A binder for this site on an ABM domain-containing protein from Actinomycetes must reconcile two kinds of chemistry. The surface, formed by helices and adjoining strands and loops, sets hydrophobic side chains and small glycine and alanine residues among glutamate, lysine and arginine. Covering the nonpolar parts releases water favorably, but any charge or backbone group buried with them needs a new partner.

The target sequence is: MSEVIVVATISPKPGEEQAVRDAVLAAIPEVHGEPGCGKYALHEATGDSTDLVMIERWESFEALATHGGAPALTELGKKIRPLLAGPLDVKTFSPVPAGDANKGAI

The starting design is a 72-residue minibinder that meets the site with two helices: NEEQERQLRELMRFARRVVRILQEQFERLLRAYEEDEDYTEEDVAFFKRYNMRLAPDFRRYVRRELRRILAQ

Folding the sequences together gives this model.
Amino acid sequence: MSEVIVVATISPKPGEEQAVRDAVLAAIPEVHGEPGCGKYALHEATGDSTDLVMIERWESFEALATHGGAPALTELGKKIRPLLAGPLDVKTFSPVPAGDANKGAI
Amino acid sequence: NEEQERQLRELMRFARRVVRILQEQFERLLRAYEEDEDYTEEDVAFFKRYNMRLAPDFRRYVRRELRRILAQ
């Protein structure tokens, strides 16, 4: 089965931006050790938004589903949920490779 | 044809595995809440929403793969 790309947007409450960022950063090393994790990379908005974006590559939907209940995400979610302005915005994508193999795929 | 049938069986097995994973994780979440872990009702709702968002995306993925196999 094909890889899955995830774009997850994390929206902190006003004043909670650093606490959320720090908690997410602390979880990353454990997520990198999870089966089928090809990429798990945190991004900050460059404009006025305080949103964070996780861009992810999972070997399959099975790996992504497994991640959804794994300790790193469960403990992170429990810690940051009260600090968020709303639910996570999670979108999944299928790769559409094109052109150069490195430039046309994440 | 025989190749299509093989691919359909593989897709069905894969789909069942993913659904089973999602179901087991949801049941574990509810058990943790009921067994007086540090989970609040709001925590359960947060994780349930995450899992419920994956299900329709996965269903669309499976549907797309089915169409691709049948068009061969």
């Amino acid at each position: 089965m094909s890889e899955v790309i995830v774009v997850a947007t994390i929206s902190p409450k006003p004043g909670e931006e650093q606490a959320v960022r720090d908690a997410v950063l602390a979880a990353i090393p454990e997520v990198h050790g999870e089966p089928g994790c090809g990429k798990y990379a945190l991004h900050e908005a460059t404009g006025d938004s305080t949103d964070l974006v996780m861009i992810e590559r999972w070997e399959s939907f099975e790996a992504l589903a497994t991640h959804g209940g794994a300790p790193a995400l469960t403990e992170l979610g429990k810690k940051i949920r009260p600090l968020l302005a709303g639910p996570l915005d999670v979108k999944t994508f299928s790769p559409v490779p094109a052109g150069d193999a490195n430039k046309g795929a994440i | 044809n025989e190749e299509q049938e093989r691919q359909l069986r593989e897709l069905m097995r894969f789909a069942r595995r993913v659904v089973r994973i999602l179901q087991e994780q949801f049941e574990r979440l509810l058990r943790a809440y009921e067994e007086d872990e540090d989970y609040t009702e709001e925590d359960v709702a947060f994780f349930k929403r995450y899992n419920m968002r994956l299900a329709p995306d996965f269903r669309r993925y499976v549907r797309r793969e089915l169409r691709r196999i049948l068009a061969q």

A script chooses the substitutions, and each round applies them to the running best. All structures and outcomes are computed, so every statement about binding is a prediction from a modeled interface and not a measurement.

## Round 1: F47G/Y50K

The F47G/Y50K variant's predicted grip on the target is far looser than the starting design's. In binder helix 2, F47 lies against target T74, G77 and K78, while Y50 covers target G68, L73 and V90. The variant cannot be placed reliably on the target. Glycine probably leaves a gap and weakens the helix, and lysine brings charge to a nonpolar patch, but their effects cannot be separated.

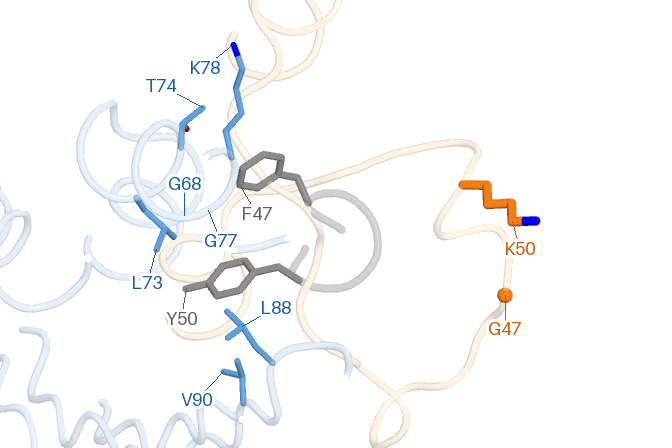
F47G/Y50K laid onto the earlier pose, with old side chains gray, new ones orange and target residues, including G68, L73, T74 and V90, blue. In every panel, a dashed line is a polar contact in that particular model; some don't hold up in repeat predictions, and the text doesn't count them.

## Round 2: F46N/R64K

For F46N/R64K, the computed verdict is strongly destabilizing for binding. Binder F46, in helix 2, spans target G77, R81, L84 and L88, whereas asparagine reaches only R81. Binder K64 lacks the arginine's hydrogen bond to target S94, and binder F47 loses target G77. Uncovering the leucines is a plausible cost, although neither substitution is tested alone.

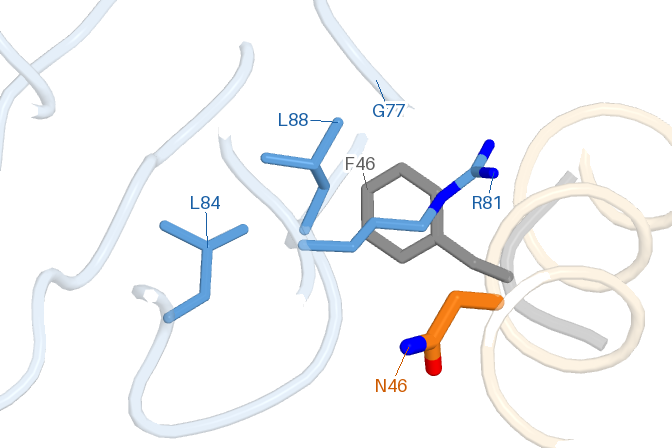
F46N beside target G77, R81, L84 and L88.

## Round 3: D38Q/D43W

If D38Q/D43W is engineered into the binder, the target is expected to find it a far looser partner. The binder's loop residue D38 only grazes target K78, but D43 in helix 2 forms a salt bridge with target R81. No dependable pose emerges for the variant, perhaps because it withdraws negative charge from a basic patch while adding a bulky ring.

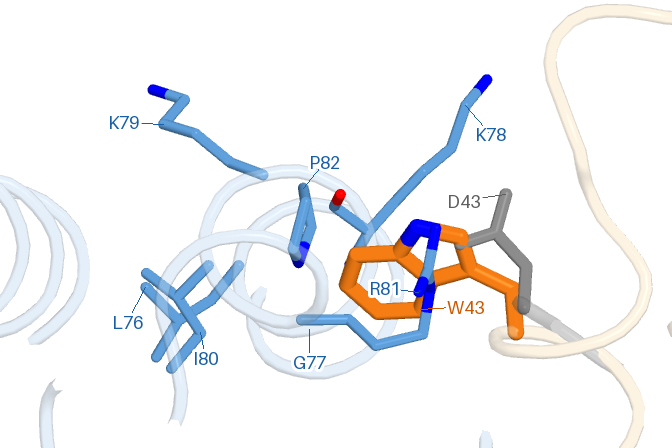
D43W laid onto the earlier pose, near target G77, K78 and R81.

## Round 4: L11A/R17M

Applied to helix 1, L11A/R17M is predicted to be highly detrimental to binding. Binder L11 originally touches target M1, and binder R17 pairs with target E62. Alanine has less reach and methionine has no charge, so both interactions may suffer, though the variant's placement is too uncertain to tell.

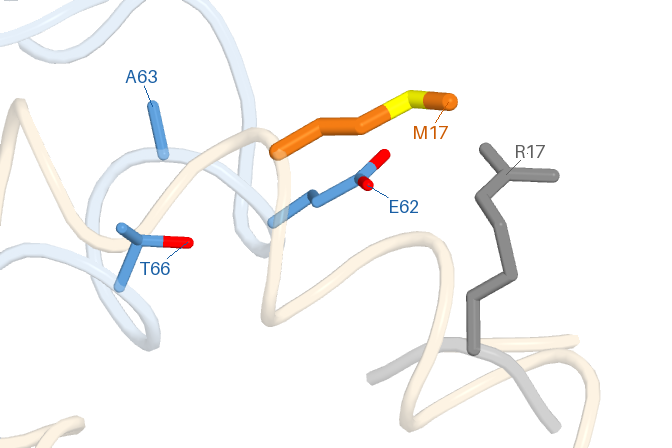
R17M laid onto the earlier pose, near target E62, A63 and T66.

## Round 5: R17K/L54F

The R17K/L54F variant's modeled grip is about the same as before. Binder K17 preserves the salt bridge to target E62. In helix 2, F54 keeps the leucine's contact with target L64 and adds target T92, while binder Y50 gains target L88. Conserving charge and hydrophobic character appears tolerable, but the added contacts bring no clear advantage, and the starting design remains the running best.

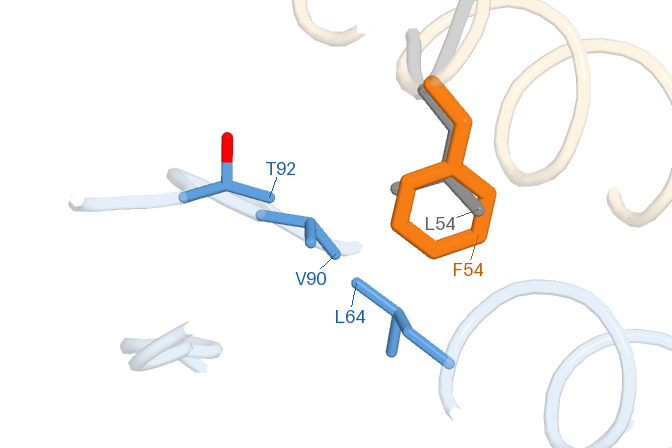
L54F beside target L64, V90 and T92.

## Round 6: N51S/R53Y

N51S/R53Y receives a computed verdict of strongly destabilizing. In binder helix 2, N51 originally brushes target G68, and R53 skims target L88, D89 and V90. Serine makes no lasting contact, tyrosine settles against target V90, and binder E42 gains a salt bridge to target R81. These contacts do not explain so large a decline.

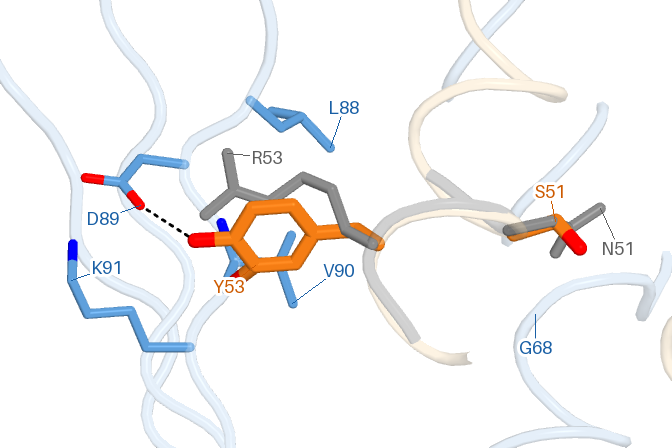
N51S/R53Y with target G68, L88, D89, V90 and K91.

## Round 7: L22F

With L22F built in, the binder is predicted to be a tighter partner. This helix 1 position rests against target A65 before and after the substitution, so the gain involves no new partner. A broad aromatic ring may simply cover the surface around a small alanine more completely. L22F is carried forward into the running best.

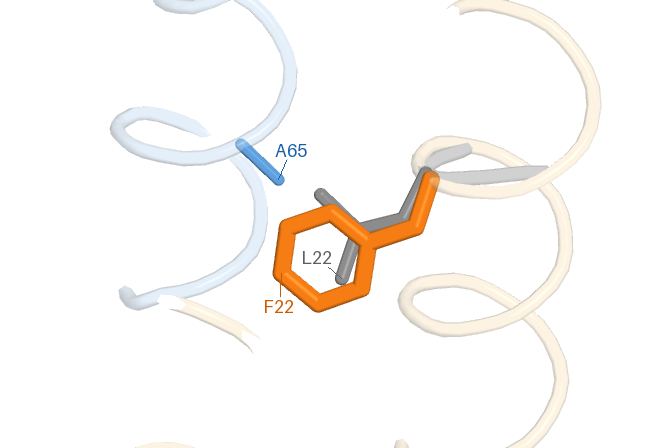
L22F beside target A65.

## Round 8: E42F/R64L

Applied to the new running best, E42F/R64L is predicted to be highly detrimental. In helix 2, binder E42 lies against target R81, while binder R64 by now has no persistent partner. The variant yields no trustworthy pose. Removing an acid beside arginine may contribute, as may exposing hydrophobic side chains to water.

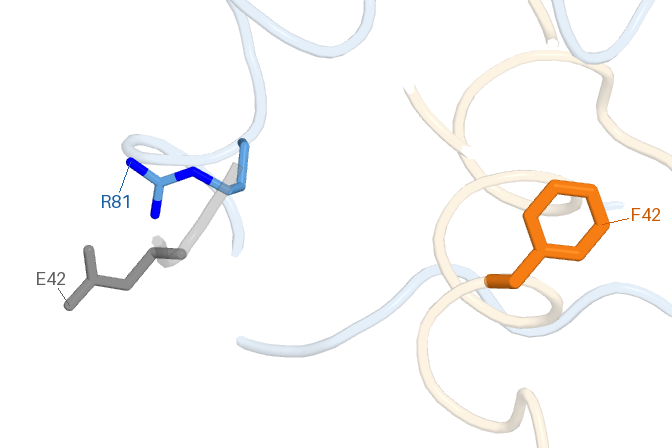
E42F laid onto the earlier pose, beside target R81.

## Round 9: Y39Q/N51H

The Y39Q/N51H variant's predicted grip is looser than that of the running best. The binder's loop residue Y39 leans on target K78, a contact that glutamine gives up. Binder H51 meets target G68 more fully than asparagine does, and binder R53 gains target V90. These additions may fail to repay the loss of a ring against the lysine's long side chain.

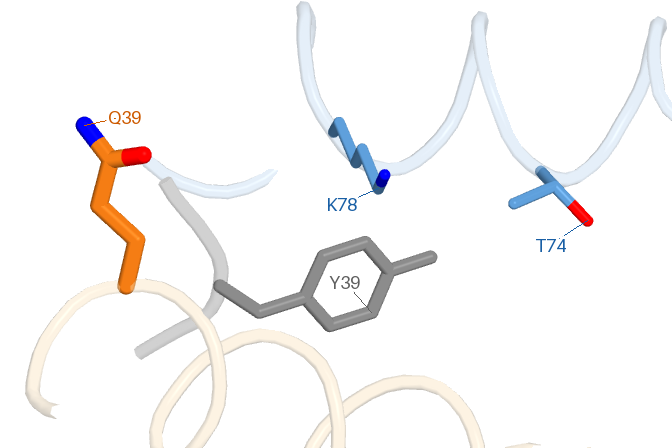
Y39Q with target T74 and K78.

## Round 10: F22Y/E42F

For F22Y/E42F, the modeled verdict is strongly destabilizing. Binder Y22 still meets target A65, and binder F42 still meets target R81. Binder Q25 loses a hydrogen bond to the target's T66 backbone, although binder R28 gains one to target G69 and binder D57 gains contact with target F61 and T92. The contacts offer no clear explanation. E42F appears here and in round 8, which casts suspicion on it without isolating it.

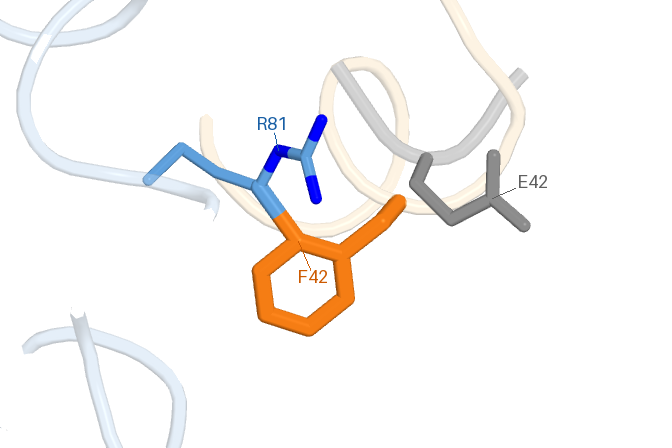
E42F beside target R81.

## Round 11: Q25N/A32R

If Q25N/A32R is introduced into helix 1, the target is expected to find the binder a tighter partner. The shorter N25 gives up the hydrogen bond to target T66, but keeps the one to the A65 backbone and still touches G69. Binder R32 forms a salt bridge with target E75, where alanine had no stable contact.

Elsewhere, binder R28 bonds to the target's G69 backbone, and binder D43 adds a salt bridge to target K78. Better charge pairing is a reasonable explanation, though the credit belongs to the pair. Both substitutions join the running best.

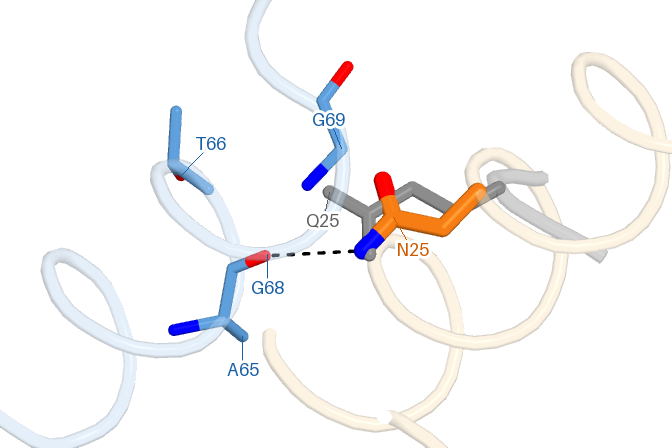
Q25N with target A65, T66, G68 and G69.

## Round 12: N1S

Applied to the binder's amino terminus, N1S is predicted to be neutral for binding. Neither asparagine nor serine engages the target consistently, which presumably accounts for the indifference. The substitution is not retained.

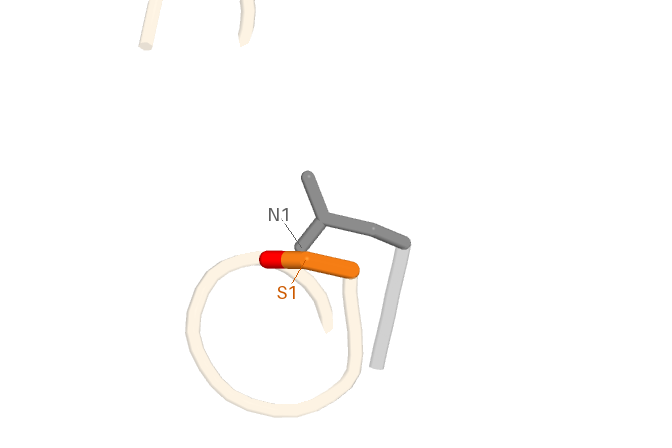
N1S, with no target residue close enough to be drawn.

## Round 13: E42D/D43W

The E42D/D43W variant's computed grip is far looser than before. In the running best, E42 touches target R81, and D43 forms salt bridges with target K78 and R81. As in round 3, a variant carrying W43 cannot be positioned with confidence. The repetition suggests that a large neutral ring suits this basic patch poorly, though shortening binder E42 may also matter.

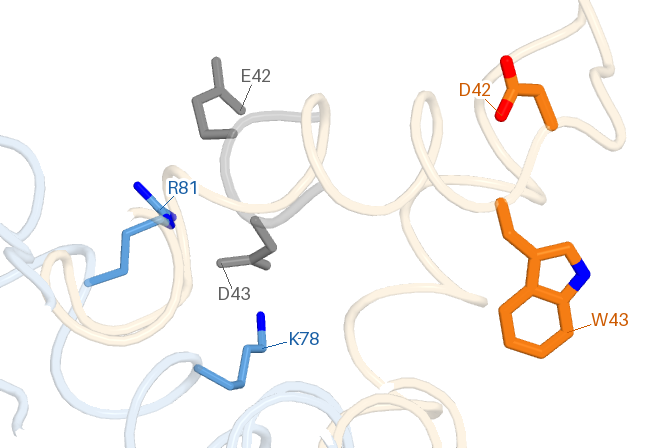
E42D/D43W laid onto the earlier pose, beside target K78 and R81.

## Round 14: Y50F/N51S

For Y50F/N51S, the predicted verdict is neutral. Binder F50 keeps the tyrosine's contacts with target G68, L73 and V90 and adds L88, while binder S51 loses a faint contact with target G68. The tyrosine hydroxyl therefore seems dispensable. Tolerance of N51S here also points toward R53Y as the liability in round 6, although the backgrounds differ. The running best is unchanged.

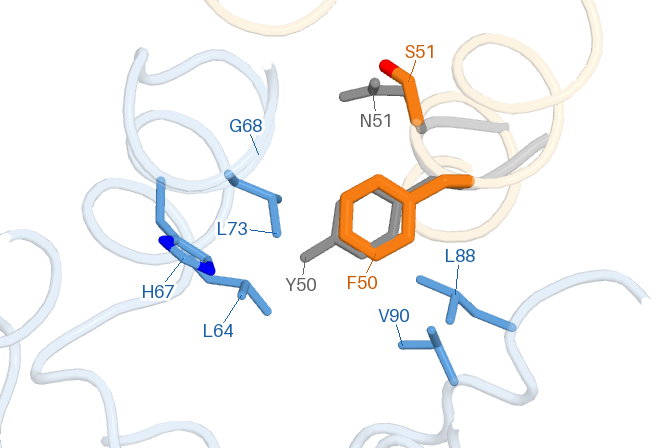
Y50F/N51S with target residues including G68, L73, L88 and V90.

## Round 15: P56G/Y61W

With P56G/Y61W engineered into helix 2, the binder is predicted to be a tighter partner. Binder Y61 touches target F61 and hydrogen bonds to the target's S2 backbone; tryptophan gives up that bond and lies against both residues. Binder F14, V18 and Y50 gain contacts with target E62, F61 and L88, respectively.

Binder position 56 has no regular partner in either form. The larger ring may improve coverage, and removing proline may let the helix settle differently, but the two effects are unresolved. Both substitutions are carried forward.

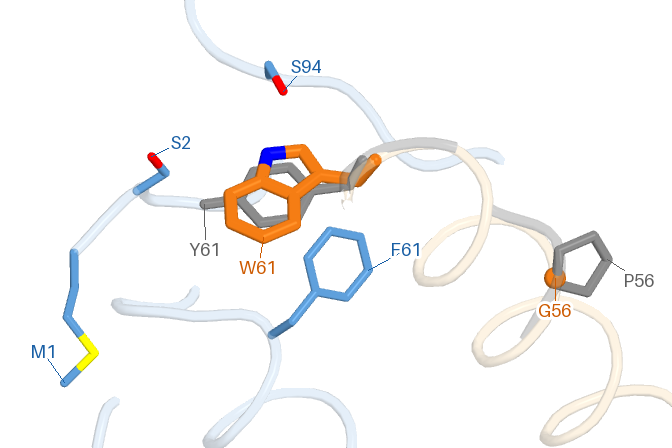
P56G/Y61W with target M1, S2, F61 and S94.

## Round 16: N25L/R28Y

Applied to helix 1, N25L/R28Y is predicted to be detrimental to binding. Leucine still touches target G69 but cannot replace the asparagine's hydrogen bond to the A65 backbone, and tyrosine loses the arginine's bond to the G69 backbone. Binder V18, R32 and Y50 also lose their interactions with target F61, E75 and G68, respectively, while binder F14 gains target S60. The backbone bonds may help hold the helix in register.

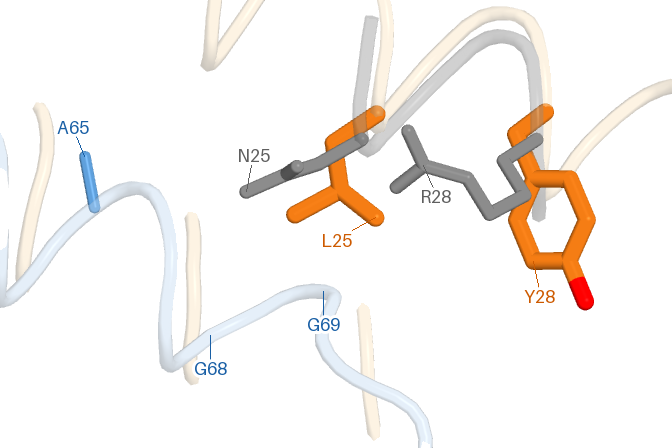
N25L/R28Y with target A65, G68 and G69.

## Round 17: D43E/L54Q

The D43E/L54Q variant's modeled grip is looser than that of the running best. Binder E43 keeps the salt bridge to target K78 but loses R81. Binder Q54 merely skirts target F61, L64, V90 and T92, where leucine sat against L64. Binder R32, Y50 and R53 also lose interactions with target E75, L88 and V90, respectively. The longer acid may fit less well, and the amide may be too polar for its surroundings.

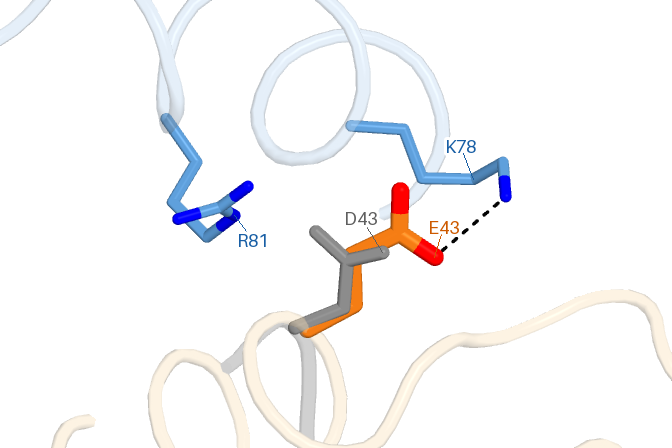
D43E beside target K78 and R81.

## The resulting design

The best design overall comes from round 15 and carries L22F/Q25N/A32R/P56G/Y61W. It is predicted to bind far better than the start, and its interface is modeled with confidence.

Its sequence is: NEEQERQLRELMRFARRVVRIFQENFERLLRRYEEDEDYTEEDVAFFKRYNMRLAGDFRRWVRRELRRILAQ

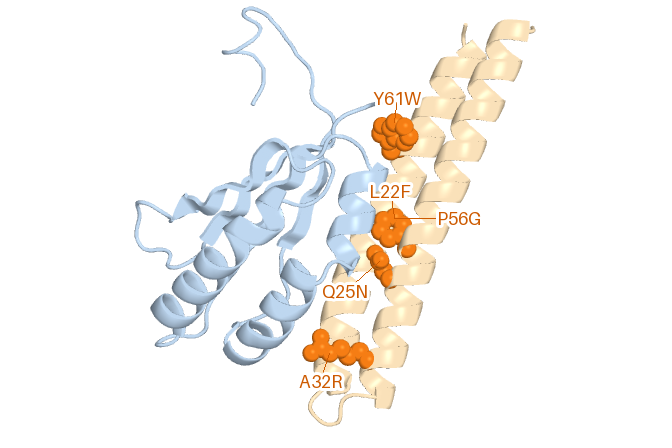
The whole final complex, with the target pale blue, the binder pale orange and side chains that differ from the start as orange spheres.

## What the target asks of a binder

The predictions favor a hydrophobic face on binder helix 2. Aromatic rings at 46, 47 and 50 cover target G68, L73, G77, L84, L88 and V90, with either tyrosine or phenylalanine serving at 50. Leucine or phenylalanine at binder position 54 suits target L64, and binder F58 and W61 meet target F61, the tryptophan being favored together with P56G. On helix 1, phenylalanine at 22 against target A65 is the only gain traced to a single substitution.

Around this face, the predictions favor complementary polar groups: a basic residue at 17 for target E62, arginine at 32 for target E75, and aspartate at 43, flanked by binder Y39 and E42, for target K78 and R81. Binder N25, R28 and R53 supply hydrogen bonds to the target backbone.

The cautions all come from paired substitutions. Within that limit, the predictions disfavor replacing the central aromatics with small or polar residues, placing bulky rings at binder positions 42, 43 or 53, and trading salt bridges or the backbone bonds of helix 1 for hydrophobic bulk.